Side-chain swaps in a minibinder against a DinB superfamily protein

The target was a DinB superfamily protein from Planctomycetota, or possibly one domain of it.

Target sequence: MMNRDRIEDAYAAAHIRALTLLEDLHQTIEDMPAPGSDEHPLDWGHVGSLNHVCEQLADLKKHLVSPDND

Starting binder sequence (81 residues): SRRRRIRRLERRIERLQRDLSSAIEQLERYAARARATAGTASPEAREARAFIVELAQERVAKFSRRLGASRRDYERVVAQQ

Co-folded model of the target and the binder:
Amino acid sequence: MMNRDRIEDAYAAAHIRALTLLEDLHQTIEDMPAPGSDEHPLDWGHVGSLNHVCEQLADLKKHLVSPDND
Amino acid sequence: SRRRRIRRLERRIERLQRDLSSAIEQLERYAARARATAGTASPEAREARAFIVELAQERVAKFSRRLGASRRDYERVVAQQ
Repeated sequence: MMNRDRIEDAYAAAHIRALTLLEDLHQTIEDMPAPGSDEHPLDWGHVGSLNHVCEQLADLKKHLVSPDND
Repeated sequence: SRRRRIRRLERRIERLQRDLSSAIEQLERYAARARATAGTASPEAREARAFIVELAQERVAKFSRRLGASRRDYERVVAQQ
């Protein structure tokens, strides 16, 4: 097996897994209590938890945009 | 409100339809590659490409299940009074 082929195959597998994880995360966040819902009273804990998720997502995005461009 | 819930489900269904179409296209590309290279590929390469196809199949299956579930939820909410 050529080294170039091994790299391509490994990247393909990782790329599919990454896309799947992002789509799963999208659905998970979408299923969190909806803003303006009367069914689930929200508190500052809910806000804090979601803000923490936003911070982690921002860090991941920063990594993907500029991992070694500096 | 019921109208807001319906709107959210419509957007989810539209998104899942796009995701499913993209996943099917990806599966078709990788399955075609696996078939096209099978005659000359090493056993290692064949196994790697079968695994890639398996991952792509699992992604398609997941979106198909989510789309079906979302459509059932939509019908249930629309039927409420």

All structures and binding outcomes described here were computed, and none was measured in an experiment.

The first design combined Gln26Glu and Arg33Lys in the binder's first helix with Leu55Glu in its second, and was predicted to bind worse than the start. In the starting binder, Gln26 lay against target Ile16, Arg33 formed a salt bridge with target Asp9, and Leu55 nestled among target Ala13, Ile16 and Arg17. The variant could not be placed reliably on the target, so its contacts were unknown. Putting carboxylates beside the nonpolar Ile16 may have been costly, although the swaps could not be judged separately.

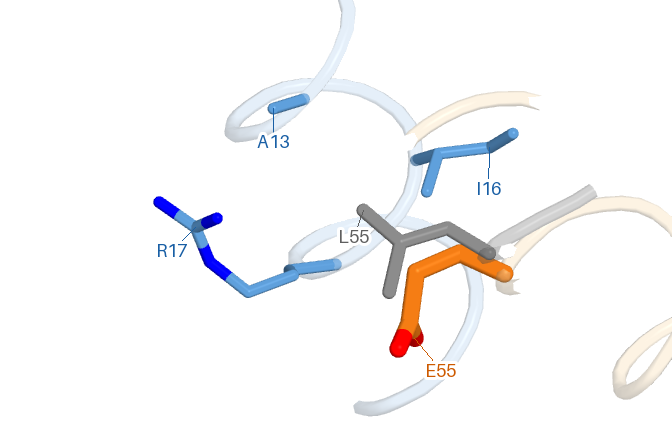
Leu55Glu beside target Ala13, Ile16 and Arg17, with the old side chain in gray, the new one in orange and target residues in blue. Only one of the repeated predictions is pictured each time, with dashes for its possible hydrogen bonds; the text follows the consensus of the predictions, so the two can differ.

Leu55Phe, made alone in the starting binder, was predicted to impair binding severely. Again no dependable arrangement of the complex emerged. Phenylalanine is as nonpolar as leucine but larger and flatter, so the result suggested that shape mattered in the patch formed by target Ala13, Ile16 and Arg17.

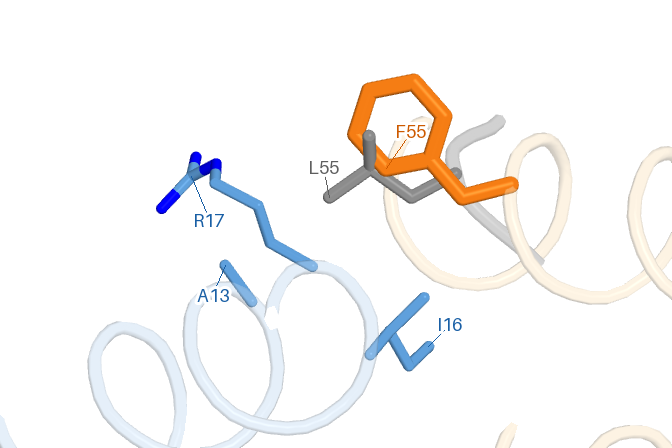
Leu55Phe with target Ala13, Ile16 and Arg17.

With Arg15Ser and Ala45Tyr together, the modelled interaction got weaker, and the binder's position became uncertain. Arg15, in the first helix, had rested against target His26 and paired with target Glu30, roles for which a short, neutral serine is poorly equipped. Ala45, in the second helix, had made no consistent contact. The lost charge, the added bulk of tyrosine or both could have been responsible, and neither swap was kept.

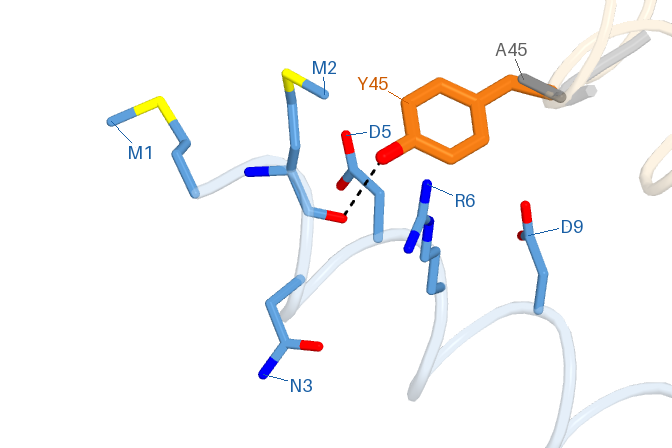
Ala45Tyr with target Met1, Met2, Asn3, Asp5, Arg6 and Asp9.

Arg4Leu left predicted binding essentially unchanged. Near the binder's amino terminus, Arg4 had only grazed target Gly36, and the leucine made no lasting contact. This arginine appeared to lie too far out for its charge to matter much. The starting binder remained the best design so far.

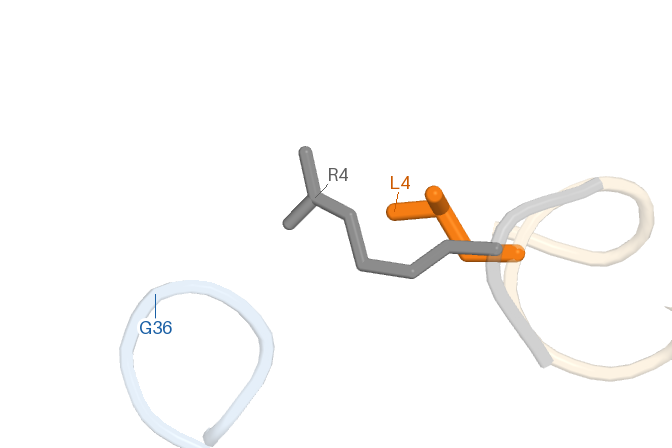
Arg4Leu with target Gly36.

The design carrying Gln26Ser was predicted to bind about as well as the start, and was not taken forward. The shorter serine gave up the glutamine's contact with target Ile16. Elsewhere, binder Arg33 gained a salt bridge with target Glu8, while binder Arg12 stopped lying against target Glu30. Either these changes offset one another or the glutamine had contributed little.

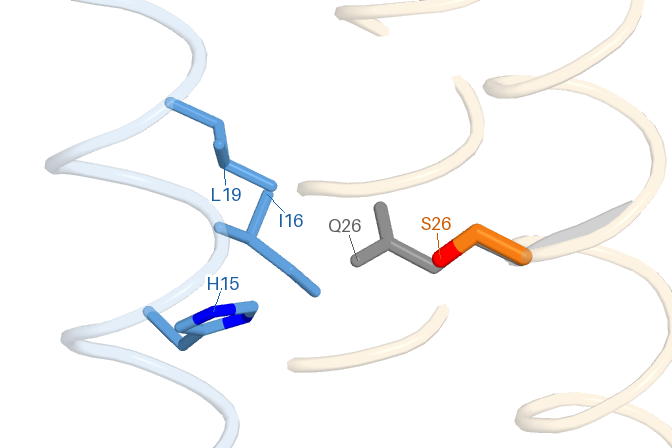
Gln26Ser with target His15, Ile16 and Leu19.

Glu44Asp made no appreciable difference to the modelled interaction and was also set aside. Glu44, in the second helix, had formed a salt bridge with target Arg6. Aspartate carries the same charge on a chain one carbon shorter, and it did not maintain the pairing. That bridge therefore seemed dispensable, as exposed ion pairs at the rim of an interface often are.

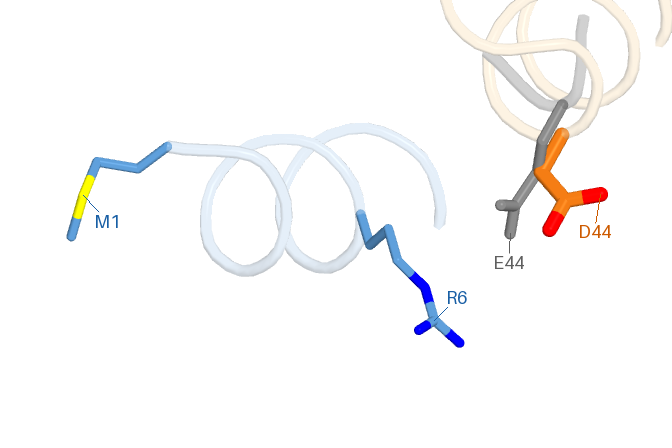
Glu44Asp with target Met1 and Arg6.

Arg59Val and Arg66Tyr, both in the second helix, gave a design that was predicted to bind much worse. Arg59 had lain against target Leu19 and paired with target Glu23. Arg66 had contacted target Asp24 and Gln27, with a salt bridge to the former and a hydrogen bond to the latter. No trustworthy placement was found for the variant. Removing both positive charges opposite this acidic stretch was a plausible cause, though the share of each was unknown.

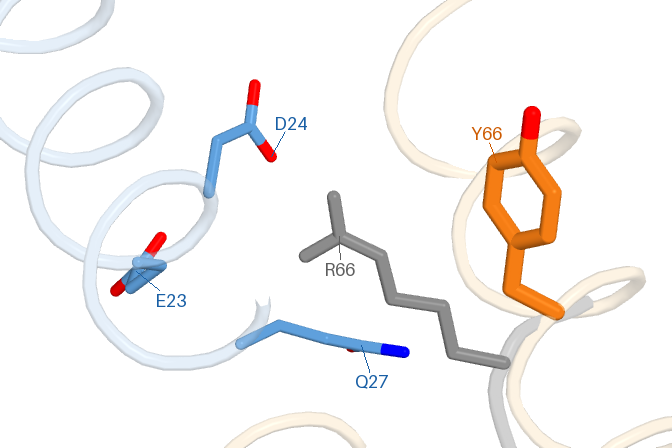
Arg66Tyr with target Glu23, Asp24 and Gln27, the variant overlaid on the earlier design's pose.

After Arg8His, the modelled interaction was about as strong as before. Arg8, in the first helix, had brushed target Ala34, whereas the histidine settled against target Glu30. Binder Phe51 also came into closer contact with target Ala13, and binder Ala48 lost its contact with target Asp9. The rearrangement brought no net benefit, so the starting binder was retained.

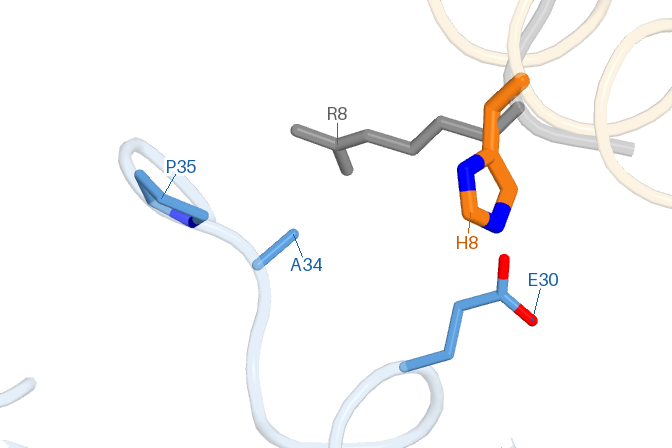
Arg8His with target Glu30, Ala34 and Pro35.

The combination of Arg29Phe, Ala45Gly and Phe51Val was predicted to improve binding, and became the best design so far. Position 29, in the first helix, made no consistent target contact with either side chain. In the second helix, Gly45 came just within reach of target Asp9, which the alanine had not done. Phe51 had skimmed target Ala13 and Arg17, and the valine skimmed only Arg17. Binder Arg12 also ceased to lie against target Glu30. These small changes did not explain the gain. Smaller residues at 45 and 51 may have let the helix seat more comfortably, but no swap was tested alone, and all three were carried forward.

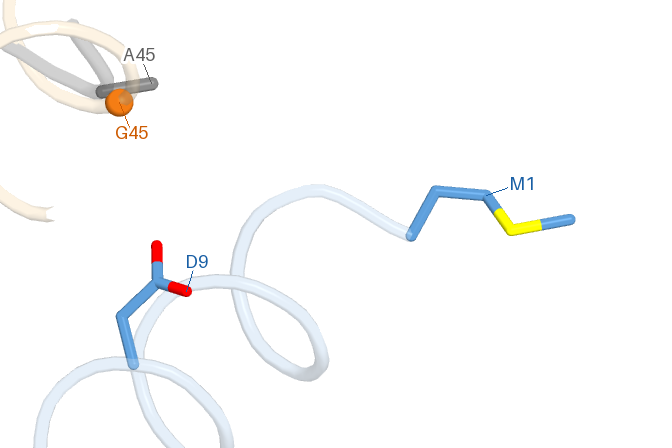
Ala45Gly with target Met1 and Asp9.

Adding Lys62Arg and Phe63Leu in the second helix made the modelled interaction much stronger. Lys62 had both rested against target Asp24 and formed a salt bridge with it, while the arginine kept only the bridge. Leu63 lay against target Glu23, as the phenylalanine had. With no new partner gained at either position, a better fit was one possible explanation, but this design could not show which swap mattered. It became the best design so far.

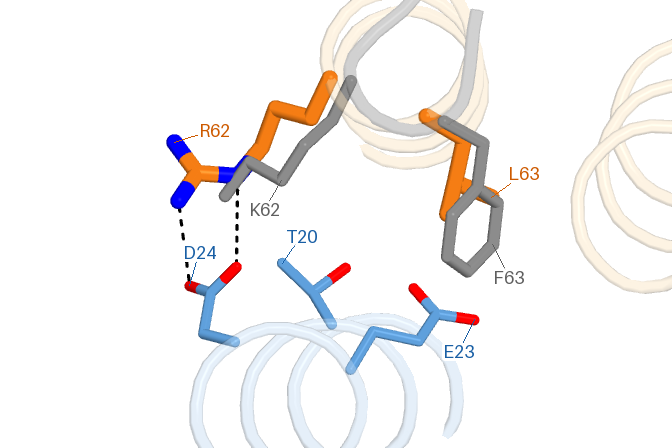
Lys62Arg and Phe63Leu with target Thr20, Glu23 and Asp24.

Leu55Trp, Arg59Tyr and Arg66Ser were then introduced together and were predicted to impair binding greatly. The complex could no longer be modelled with any certainty. The swaps put a large ring system where leucine had met target Ala13, Ile16 and Arg17, and removed the arginines that had paired with target Glu23 and Asp24. Crowding and lost charge complementarity were both reasonable suspects, and the design was dropped.

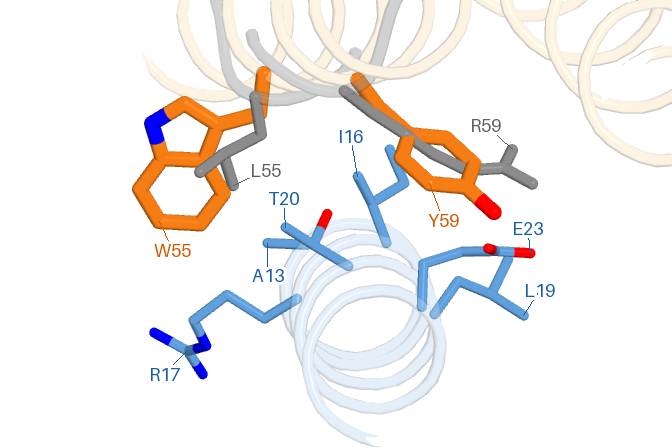
Arg59Tyr and Leu55Trp with target Ala13, Ile16, Arg17, Leu19, Thr20 and Glu23.

Leu63Phe, which restored the original residue while keeping Arg62, was predicted to bind far worse than the best design so far. Both side chains lay against target Glu23. The only other difference was that binder Asp19 no longer sat close to the like-charged Glu23, which should if anything have helped. The contacts thus did not account for the loss, but this single swap pointed to Leu63 as the source of the earlier large gain. The smaller, branched side chain may have fitted better than a rigid ring, and it was retained.

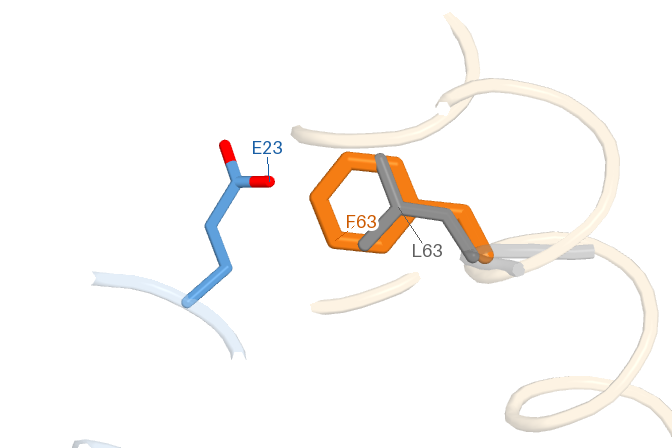
Leu63Phe with target Glu23.

The modelled interaction got weaker with Ala56Leu. Alanine at this second-helix position had only just reached target Ile16, and leucine pressed against it fully. However, binder Gln26 and Tyr30 both lost their contacts with Ile16, and binder Arg49 no longer rested against target Asp9, although it gained a salt bridge with target Asp5. The larger side chain appeared to have displaced its neighbours from a surface they already covered, so Ala56 stayed.

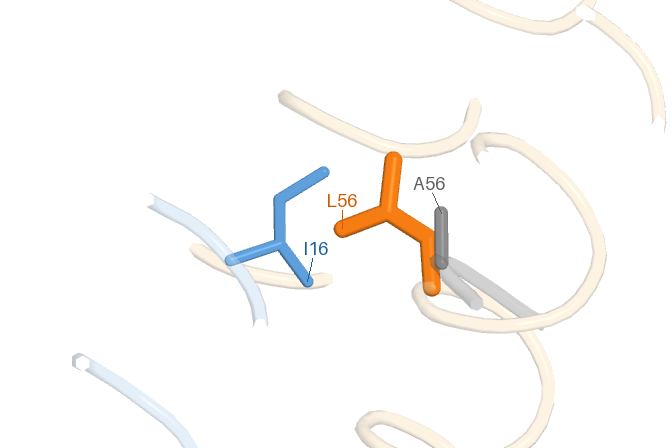
Ala56Leu with target Ile16.

A design pairing Leu55Phe with Leu63Arg was predicted to bind worse and was not kept. In this setting Phe55 did occupy the leucine's site on target Ala13, Ile16 and Arg17. Arg63 stayed against target Glu23 and added salt bridges with Glu23 and Asp24, while binder Arg66 lost its close fit against Asp24. The extra ion pairs were not enough to give a net gain. Phe55 was a likely liability given its earlier result, but Arg63 might also have competed with Arg66 for space.

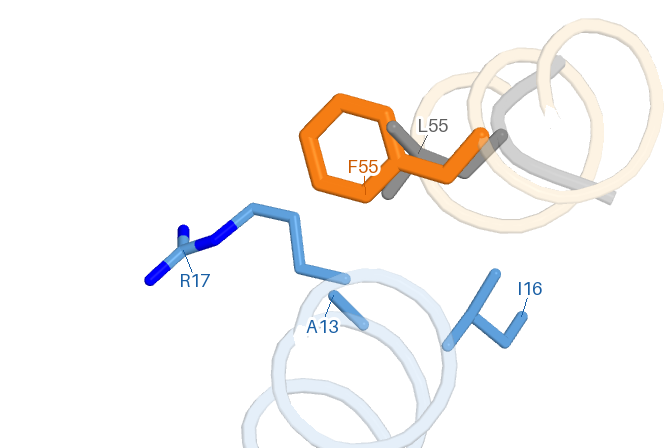
Leu55Phe with target Ala13, Ile16 and Arg17.

Arg62Lys, a return to the starting residue, was predicted to improve binding. The lysine preserved the salt bridge with target Asp24 and also lay against target Thr20. Its slimmer, flexible chain may have fitted this spot better than arginine's broad guanidinium group. This became the best design so far, and the result supported the view that Phe63Leu had driven the gain when the two positions were changed together.

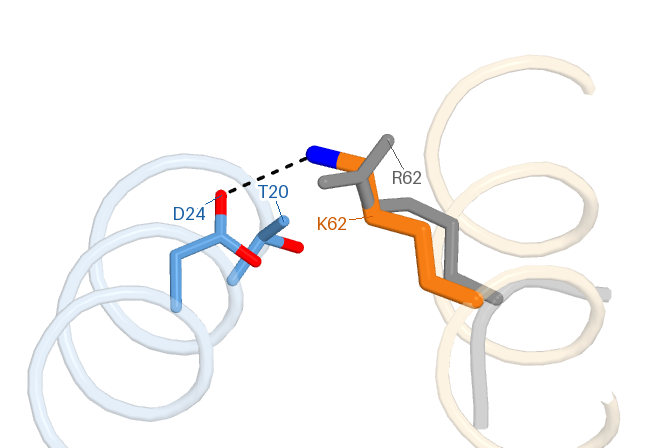
Arg62Lys with target Thr20 and Asp24.

When Arg49His, Arg59Gly and Arg66Ser were made in the second helix, the modelled interaction got much weaker. The arginines had paired with target Asp9, Glu23 and Asp24, respectively. Without them the binder took up a different position, with His49 against target Met32, Pro33, Ala34 and Pro35, Gly59 just reaching target Leu57, and Ser66 against target Leu64. The move suggested that the arginines collectively held the binder in register along the acidic target helix. The swaps were discarded.

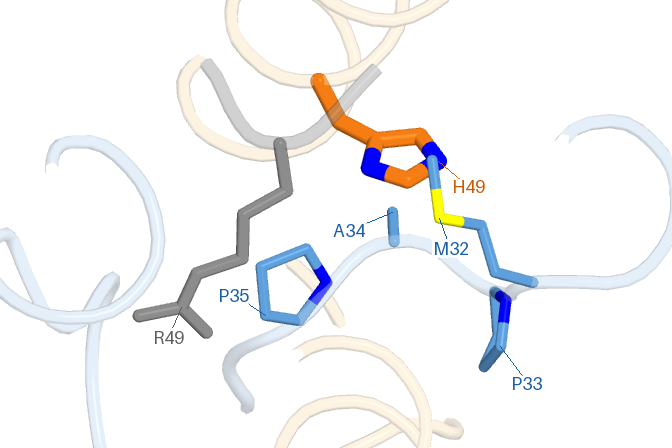
Arg49His with target Met32, Pro33, Ala34 and Pro35, the old binder overlaid on the new pose.

Arg8Glu had little effect on predicted binding and was not adopted. The faint contact with target Ala34 disappeared, and binder Arg12 again lay against target Glu30. Since both histidine and a reversed charge were tolerated, position 8 appeared to be peripheral.

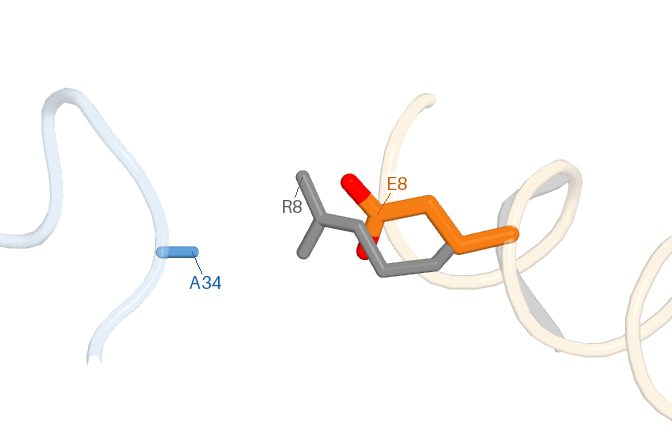
Arg8Glu with target Ala34.

Ser42Asp, Arg49Tyr and Leu55Gln together were predicted to impair binding sharply. Position 42, in the loop between the binder's helices, made no consistent contact before or after. Tyr49 could not replace the arginine's salt bridge and only grazed target Asp9, and binder Arg33 lost its bridge to Asp9 as well. The polar Gln55 made just glancing contact with target Ala13 and Ile16 and none with Arg17. Loosening both the charged and the nonpolar contacts probably explained the loss, although their contributions could not be separated.

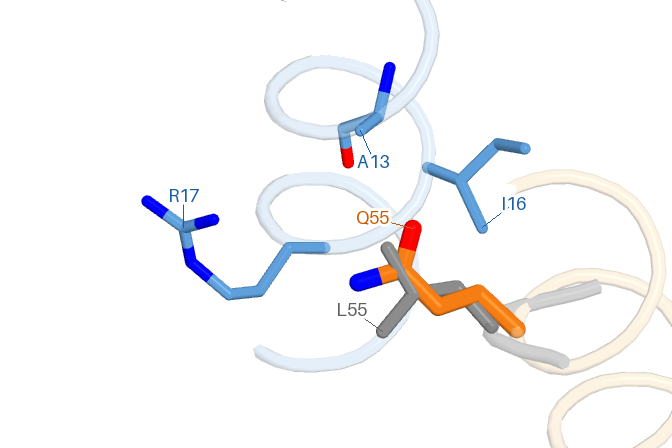
Leu55Gln with target Ala13, Ile16 and Arg17.

The best design overall was the one obtained with Arg62Lys. It differed from the start by Arg29Phe, Ala45Gly, Phe51Val and Phe63Leu, was predicted to bind far better, and had a confidently modelled interface.

Final binder sequence: SRRRRIRRLERRIERLQRDLSSAIEQLEFYAARARATAGTASPEGREARAVIVELAQERVAKLSRRLGASRRDYERVVAQQ

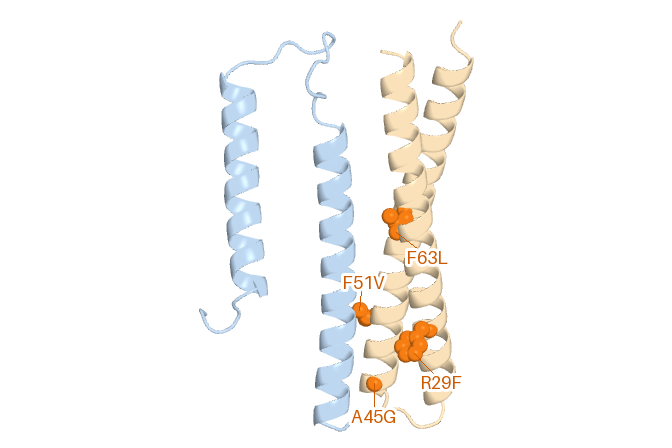
The whole final complex, with the target in pale blue, the binder in pale orange and the side chains that differ from the start as orange spheres.

Taken together, the predictions favored a binder that covered the target helix's nonpolar patch with well-fitted side chains and met its acidic residues with long, positive ones. Binder Tyr30, Ile52 and Leu55 covered the patch around target Ala12, Ala13 and Ile16, although Tyr30 and Ile52 were never varied. Leucine was favored at 55, where every design with an aromatic or polar replacement fared worse, and a small alanine at 56 left room for its neighbours. The clearest preference was for leucine over phenylalanine at 63, against target Glu23, and lysine was preferred to arginine at 62, beside target Thr20 and Asp24.

The charged contacts ran from binder Arg33 and Arg49 at target Asp9, through Arg59 and Arg66 at target Glu23 and Asp24, to Arg12 and Arg15 at target Glu30 and Asp31. Designs that replaced any of these arginines were predicted to bind worse, though always with other swaps present, and Arg12 was untested. Positions 4, 8, 26 and 44 tolerated the single swaps tried. The predictions argued against adding bulk at 55, 56 or 63, stripping positive charge from the second helix, or counting on an extra salt bridge to make up for a poorer fit.